Scientist: What is the starting design, and how does it sit on its target?

The target, a transposase family protein from an Acholeplasmataceae bacterium, possibly a single domain: MEELVRKLFGGTAYLAHWFEREELVLELESVQKEAECPHCKQKSSRVHSRYKRKFADLPIKGHPTRVILHCRKFFCDNPSCNHKAFTESFDFIKPMESKTERLISEVLKVSGNNSSRKAKAILEEEGIKISKATICNLKNKNC

The starting minibinder, 91 residues long: GYLIEGIMEGLYNLPGPSDDLKDLAEEAKKAYGDPKKYRKAALKFMKAFLKAQGLDYKIEELEEEVKEESEEELQEAYEQMYDHIDDFINQ

The predicted pose of the binder on its target:
């Protein structure tokens, strides 16, 4: 599990995993020593606060996967920056998203060659629970 | 869903808000002492933030999350959102 986490979730360390019914729950913590302010690009190592972020990832060994990530806000110490704090960034998940980049890519790949109804059925067979409406919205089409 | 947590990230990693968004954030902060009023005001704020980012299509996902998540998960998300809203107003 630790090696898989290192590969899939860069900048994090494995803490624990368990099952809730058929869902794999994967608990991670950020181990990034510093974070880059998205507004001024200056790095900071001064932790402002800690919080948890939850999101969905691709199934692991056929199990739907939920991630709990312990992450931090950092102070922006640049006196020329208008922002006092920012959340640290990760390559595998973007702001405003509930799903990892690789999960979104799989949904788009399956839906690119299928109707949203058929894509939903295919994704569910892979262990990805997703509504037809969400598939349509990810495609940026009116549904 | 986990869109509420994603919106929390957007407050600090995306371009700053209009005066209208700050007003909605203040309304949510003002309502915090009443869980029912706070959740209503926070939801209104989150929808307005999604619209401001050109993400109107995510409003349906947000509404599904609020409707379908367990009370325990919603309580945790809304409590974390309060801290983010408070910091948002003060920046």
């Amino acid at each position: 599990m630790e090696e898989l986490v290192r590969k899939l979730f860069g900048g994090t360390a494995y803490l624990a995993h368990w099952f809730e019914r058929e869902e794999l729950v994967l608990e991670l913590e950020s181990v990034q020593k510093e974070a880059e302010c998205p507004h001024c690009k200056q790095k900071s190592s001064r932790v402002h606060s800690r919080y948890k972020r939850k999101f969905a990832d691709l199934p692991i060994k056929g199990h739907p996967t939920r991630v709990i990530l312990h992450c931090r806000k950092f102070f922006c110490d640049n006196p020329s920056c208008n922002h006092k704090a920012f959340t640290e960034s990760f390559d595998f998940i973007k702001p405003m998203e509930s799903k990892t980049e690789r999960l979104i890519s799989e949904v788009l790949k399956v839906s690119g060659n299928n109707s949203s109804r058929k894509a939903k059925a295919i994704l569910e067979e892979e262990g990805i629970k997703i509504s037809k409406a969400t598939i349509c919205n990810l495609k940026n089409k009116n549904c | 869903g986990y869109l509420i947590e994603g919106i929390m990230e957007g407050l600090y990693n995306l371009p700053g808000p209009s005066d209208d968004l700050k007003d909605l954030a203040e309304e949510a902060k003002k309502a915090y002492g009443d869980p029912k009023k706070y959740r209503k005001a926070a939801l209104k704020f989150m929808k307005a933030f999604l619209k401001a980012q050109g993400l109107d299509y995510k409003i349906e996902e947000l509404e599904e999350e609020v409707k379908e998540e367990s009370e325990e998960e919603l309580q945790e998300a809304y409590e974390q959102m309060y801290d983010h809203i408070d910091d948002f107003i003060n920046q």

Colleague: Every structure and binding outcome here comes from prediction rather than measurement. The binder's helix 1 lies against the target's Y51 to F55 strand, its F86 and T87, and its loop around M96. Binder residues I7, L14, F49, L50 and L55 gather around that methionine. Helix 4 reaches target E97, S98 and N137, while helix 5 pairs acidic side chains with target K52, K54, R66 and K73.

Scientist: What happens with Y2S in helix 1 and N90Q in helix 5?

Colleague: Predicted binding is essentially unchanged, so the start remains the running best. Y2 rests against target K54, F55, R66 and S98 and hydrogen bonds to R66, whereas serine only grazes that patch. Position 90 makes no lasting contact either way. New interactions, including a salt bridge from binder E9 to target R53, may offset the loss.

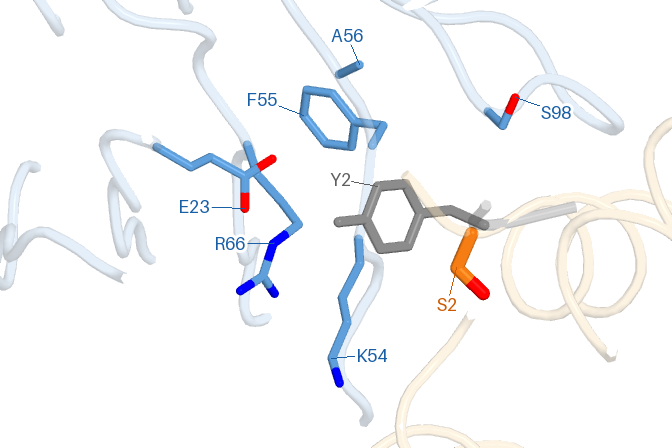
Y2S, with the old side chain gray, the new one orange, and target residues including K54, F55 and R66 blue. Dashes in these pictures mark polar contacts in a single prediction; some don't hold up in repeat predictions, and the text doesn't count them.

Scientist: And E5F, in helix 1?

Colleague: That leaves predicted binding about the same, and it is not kept. Phenylalanine lies against target R53 and K54 as glutamate does, so the ring seems to add little.

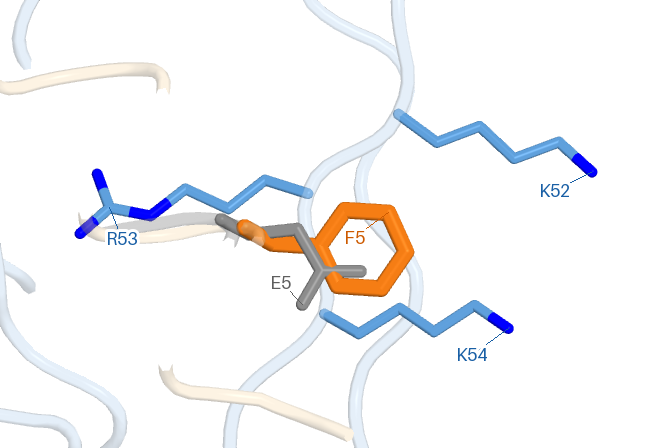
E5F beside target K52, R53 and K54.

Scientist: What about A77F in helix 5?

Colleague: Predicted binding is sharply reduced. The alanine has no steady target contact, and the mutant cannot be placed reliably on the target. The extra bulk may disturb how helix 5 sits, but no contacts are available to confirm that.

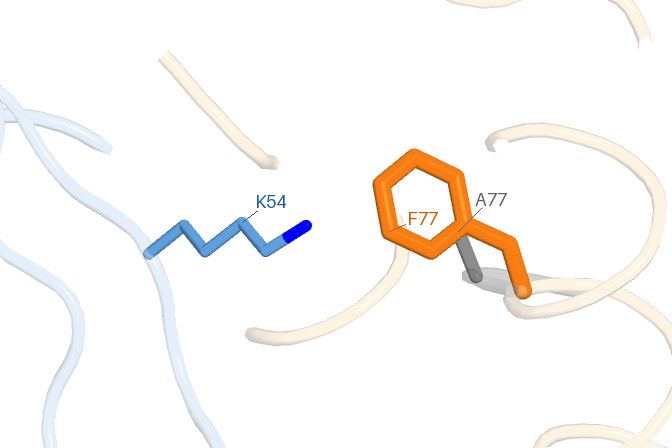
A77F with target K54.

Scientist: How does L14Y fare, in the loop after helix 1?

Colleague: It improves predicted binding and becomes the running best. Leucine leans on target M96, while tyrosine only brushes target H39 and H83. Binder Y12 gains contact with target A85, and binder Q91 hydrogen bonds to target H83, although other contacts disappear. The benefit may come from that wider rearrangement.

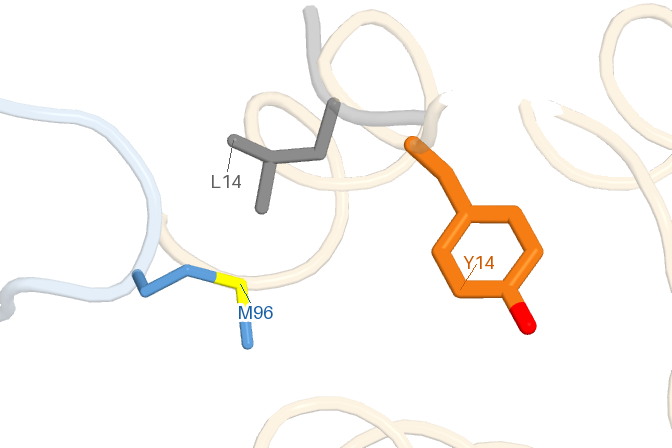
L14Y with target M96.

Scientist: With Y14 in place, what do Y2I and E9D do together in helix 1?

Colleague: They reduce predicted binding and are dropped. Isoleucine retains only target K54 from the tyrosine's patch. Aspartate keeps the hydrogen bonds to target Y51 and T87 and adds a salt bridge to R53, but stops packing against Y51 and P95. This trial cannot separate their effects.

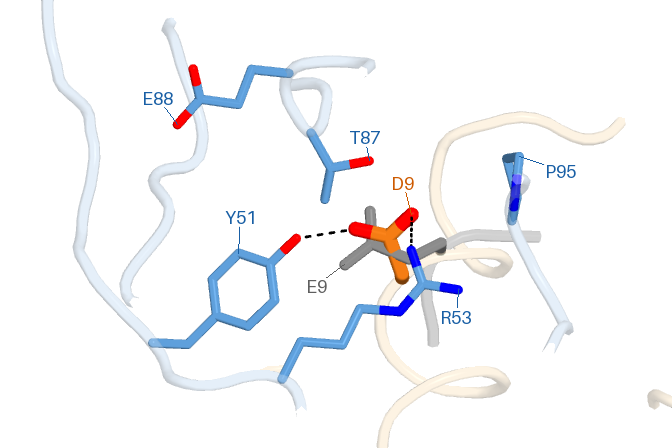
E9D among target Y51, R53, T87 and P95.

Scientist: What comes of G6E, also in helix 1?

Colleague: Predicted binding is greatly reduced. Glycine's backbone hydrogen bonds to the backbone of target M96, and with glutamate no dependable complex emerges. Such a close approach probably leaves little room for a side chain.

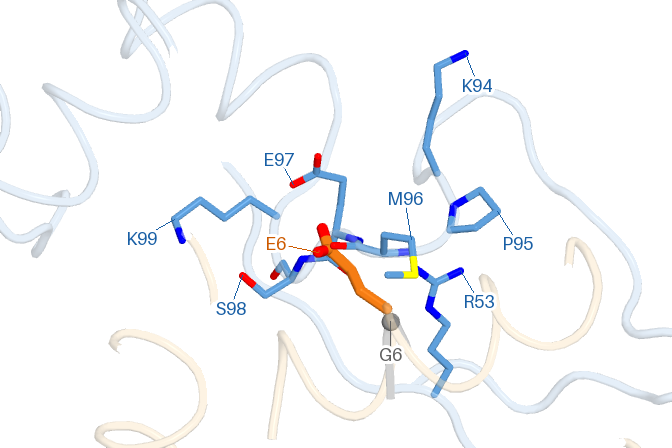
G6E laid onto the earlier design's pose, near target R53, M96, E97 and S98.

Scientist: And E9D paired with N13Y, further along that helix?

Colleague: Predicted binding is improved, and both join L14Y in the running best. The shorter D9 forms a salt bridge with target R53 and keeps the hydrogen bond to Y51, though not to T87. Y13 settles against target P38 and P95, which asparagine hardly reaches. Aromatic rings often suit proline surfaces, but neither mutation can take the credit alone.

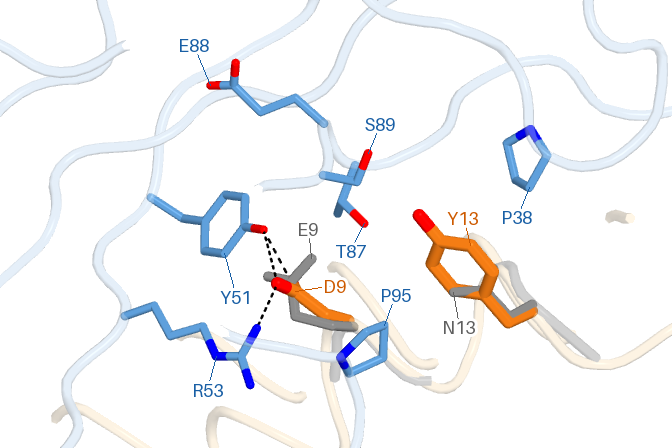
E9D and N13Y with target P38, Y51, R53, T87 and P95.

Scientist: What does A77F do on this background?

Colleague: It reduces predicted binding. Unlike alanine, the ring touches target K54, but helix 5 loses other contacts, including the salt bridge from its E73 to target R66. Both trials at this position suggest that bulk unsettles the helix's fit.

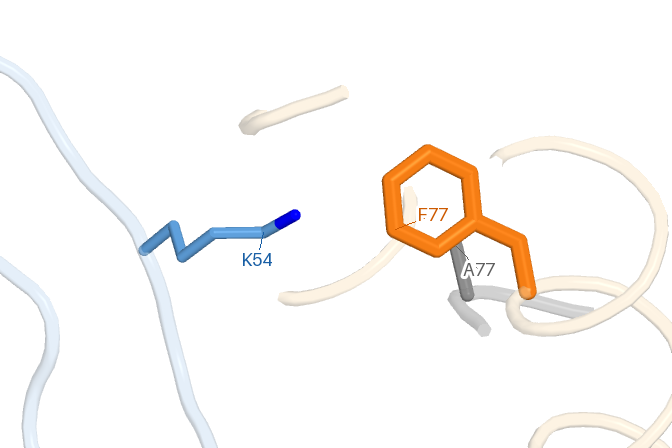
A77F near target K54.

Scientist: How about Y12W in helix 1?

Colleague: The result is reduced predicted binding. Tryptophan preserves the backbone hydrogen bond to target H39 and the packing against F86 and T87, while trading A85 for K73. Its larger ring may fit less well, though the contacts do not clearly explain the drop.

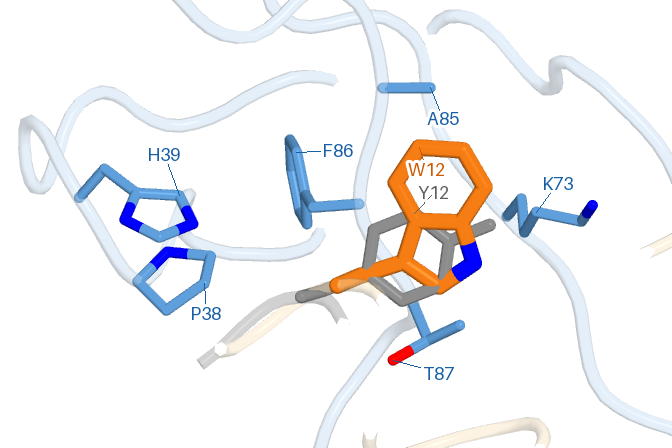
Y12W among target H39, K73, A85, F86 and T87.

Scientist: And D86E in helix 5?

Colleague: Predicted binding is effectively unchanged, so D86 stays. Neither acid makes a steady target contact, which probably explains why the extra length matters little.

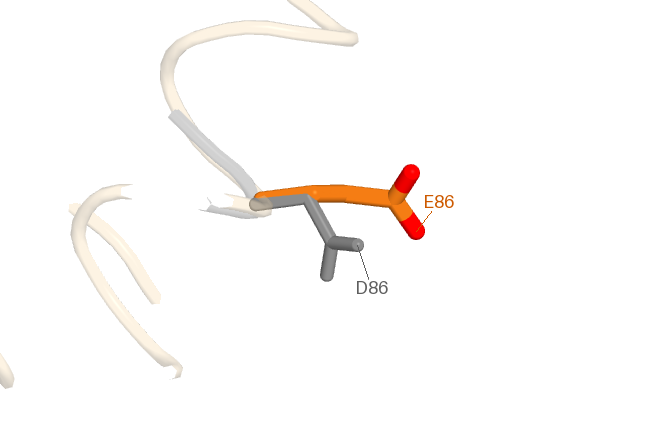
D86E, with no target residue close enough to be drawn.

Scientist: What follows from G10I in helix 1?

Colleague: A large reduction in predicted binding. Glycine just skims target P95 and M96, and isoleucine finds no lasting contact. Binder G6 loses its backbone hydrogen bond to target M96, and binder E61 its bond to target S98. The branched side chain plausibly pushes the binder off this loop.

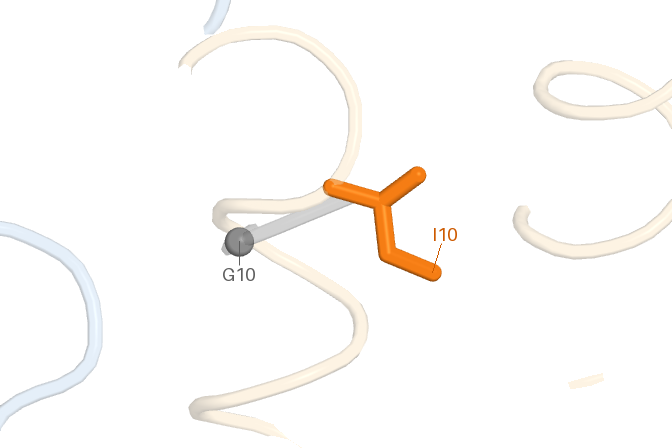
G10I, with the old binder laid onto the new pose and no target residue near enough to be drawn.

Scientist: What does Y12F do?

Colleague: Predicted binding holds roughly level, and tyrosine is retained. Phenylalanine keeps target H39, F86 and T87 and exchanges A85 for K73, just as tryptophan does. That suggests ring size matters more here than the hydroxyl or that exchange.

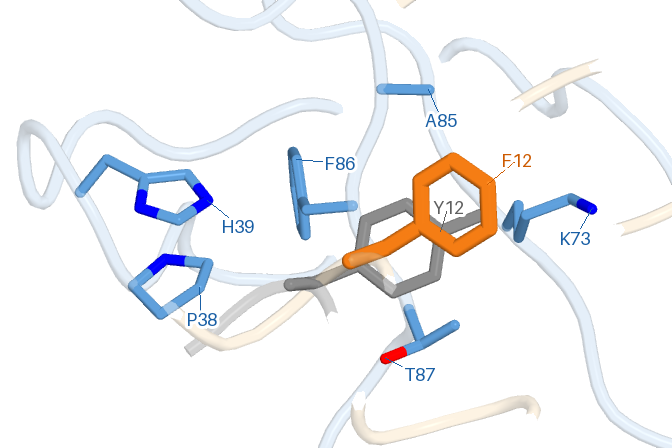
Y12F among target H39, K73, A85, F86 and T87.

Scientist: And G6K in helix 1 with D83W in helix 5?

Colleague: Together they reduce predicted binding severely. Beforehand, G6 bonds to the target's M96 backbone and D83 lightly touches target K73. Afterwards, there is no trustworthy placement. Crowding at position 6 would agree with G6E, but the tryptophan may contribute too.

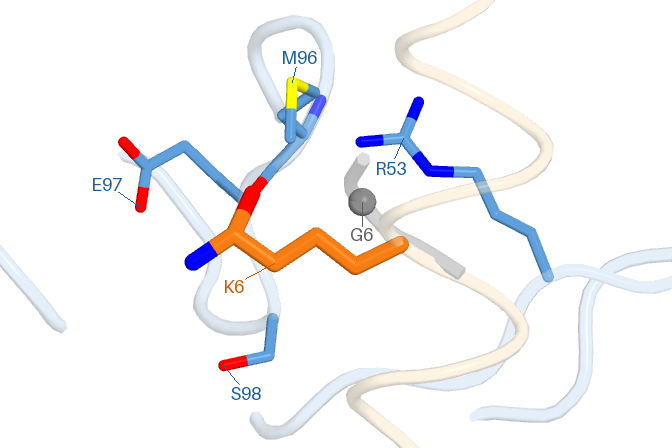
G6K with target R53, M96, E97 and S98.

Scientist: How does K58V in helix 4 turn out?

Colleague: Predicted binding is reduced. Lysine forms a salt bridge with target E97, whereas valine carries no charge and merely grazes target N137. Binder L55 also loses target M96, and binder E61 its hydrogen bond to target S98, so the charge pair may help seat helix 4.

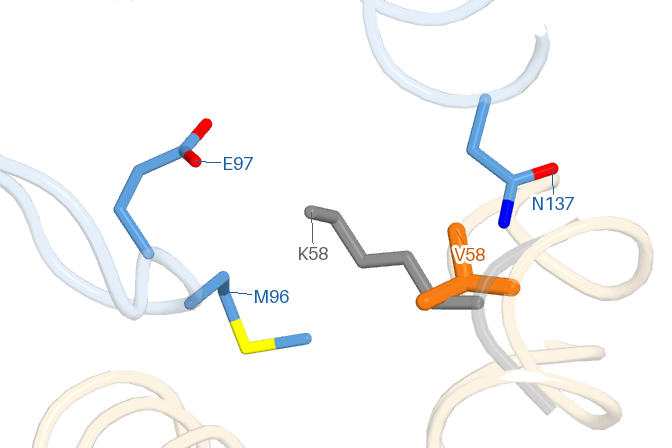
K58V with target M96, E97 and N137.

Scientist: What about G6A combined with L55Q in helix 4?

Colleague: This pair reduces predicted binding. Alanine touches target M96 and E97 but lacks glycine's backbone hydrogen bond, and polar glutamine largely gives up leucine's contact with M96. Either mutation could be responsible, or both.

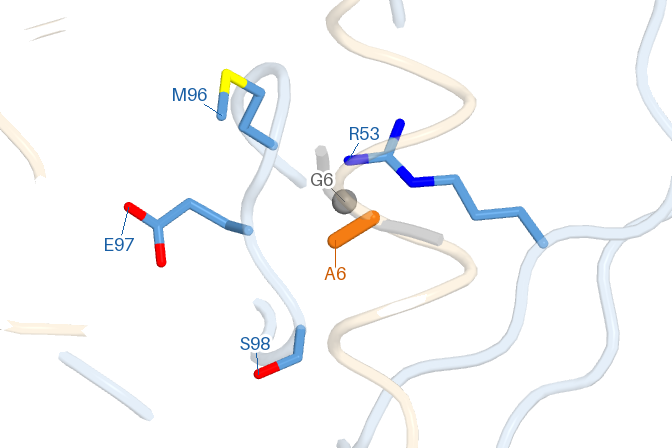
G6A with target R53, M96, E97 and S98.

Scientist: And E5S in helix 1?

Colleague: Predicted binding is improved, making this the running best. Where glutamate simply rests against target R53 and K54, serine makes a backbone hydrogen bond to R53 and bonds to the backbone of K54. Binder D9 also regains its hydrogen bond to target T87. Since phenylalanine makes little difference here, the gain likely reflects a small polar residue fitting the strand, more than the removal of charge.

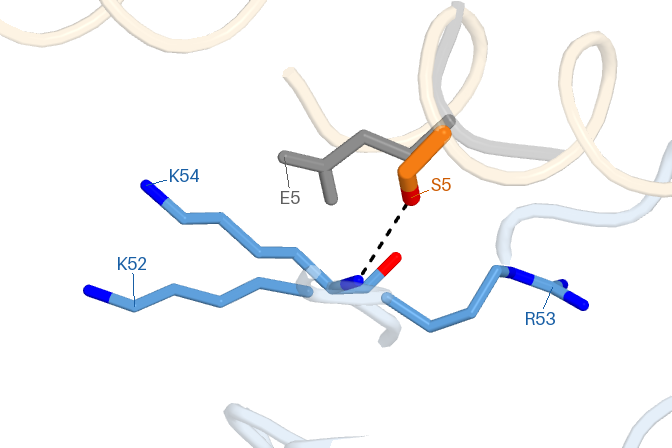
E5S beside target K52, R53 and K54.

Scientist: Which design is best overall?

Colleague: The one carrying E5S, E9D, N13Y and L14Y. Its predicted binding is greatly improved over the start, and its interface is modelled with confidence.

Its sequence: GYLISGIMDGLYYYPGPSDDLKDLAEEAKKAYGDPKKYRKAALKFMKAFLKAQGLDYKIEELEEEVKEESEEELQEAYEQMYDHIDDFINQ

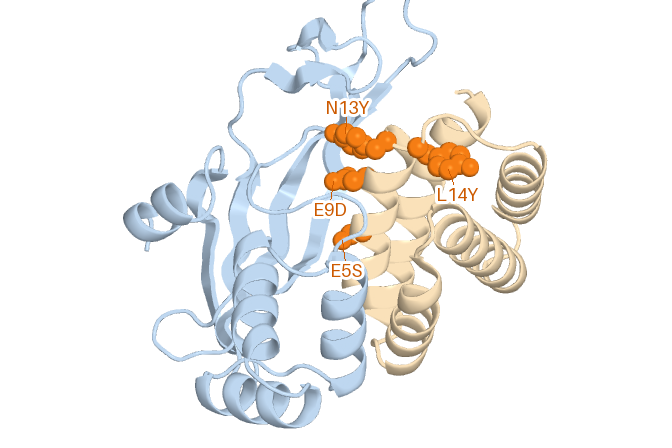
The final complex, with the target pale blue, the binder pale orange, and side chains that differ from the start as orange spheres.

Scientist: So what does this target want from a binder?

Colleague: The predictions favor a closely seated helix 1, with serine at 5 against the target's strand backbone and glycines at 6 and 10 beside its M96 loop. They favor D9 and Y13 as a pair, the acid meeting target R53 and the ring covering target P38 and P95. Position 12 suits tyrosine or phenylalanine, and 14 does better with tyrosine than leucine. Y2 makes broad contact, yet appears replaceable by serine in the starting design.

The favored design also surrounds target M96 with hydrophobic I7, F49, L50 and L55. It matches charges too, with binder K58 against target E97, binder E76 against target K52 and K54, and binder D87 against target K73. The predictions argue against larger residues at binder positions 6 and 10, tryptophan at 12, phenylalanine at 77, and trading the lysine at 58 for valine.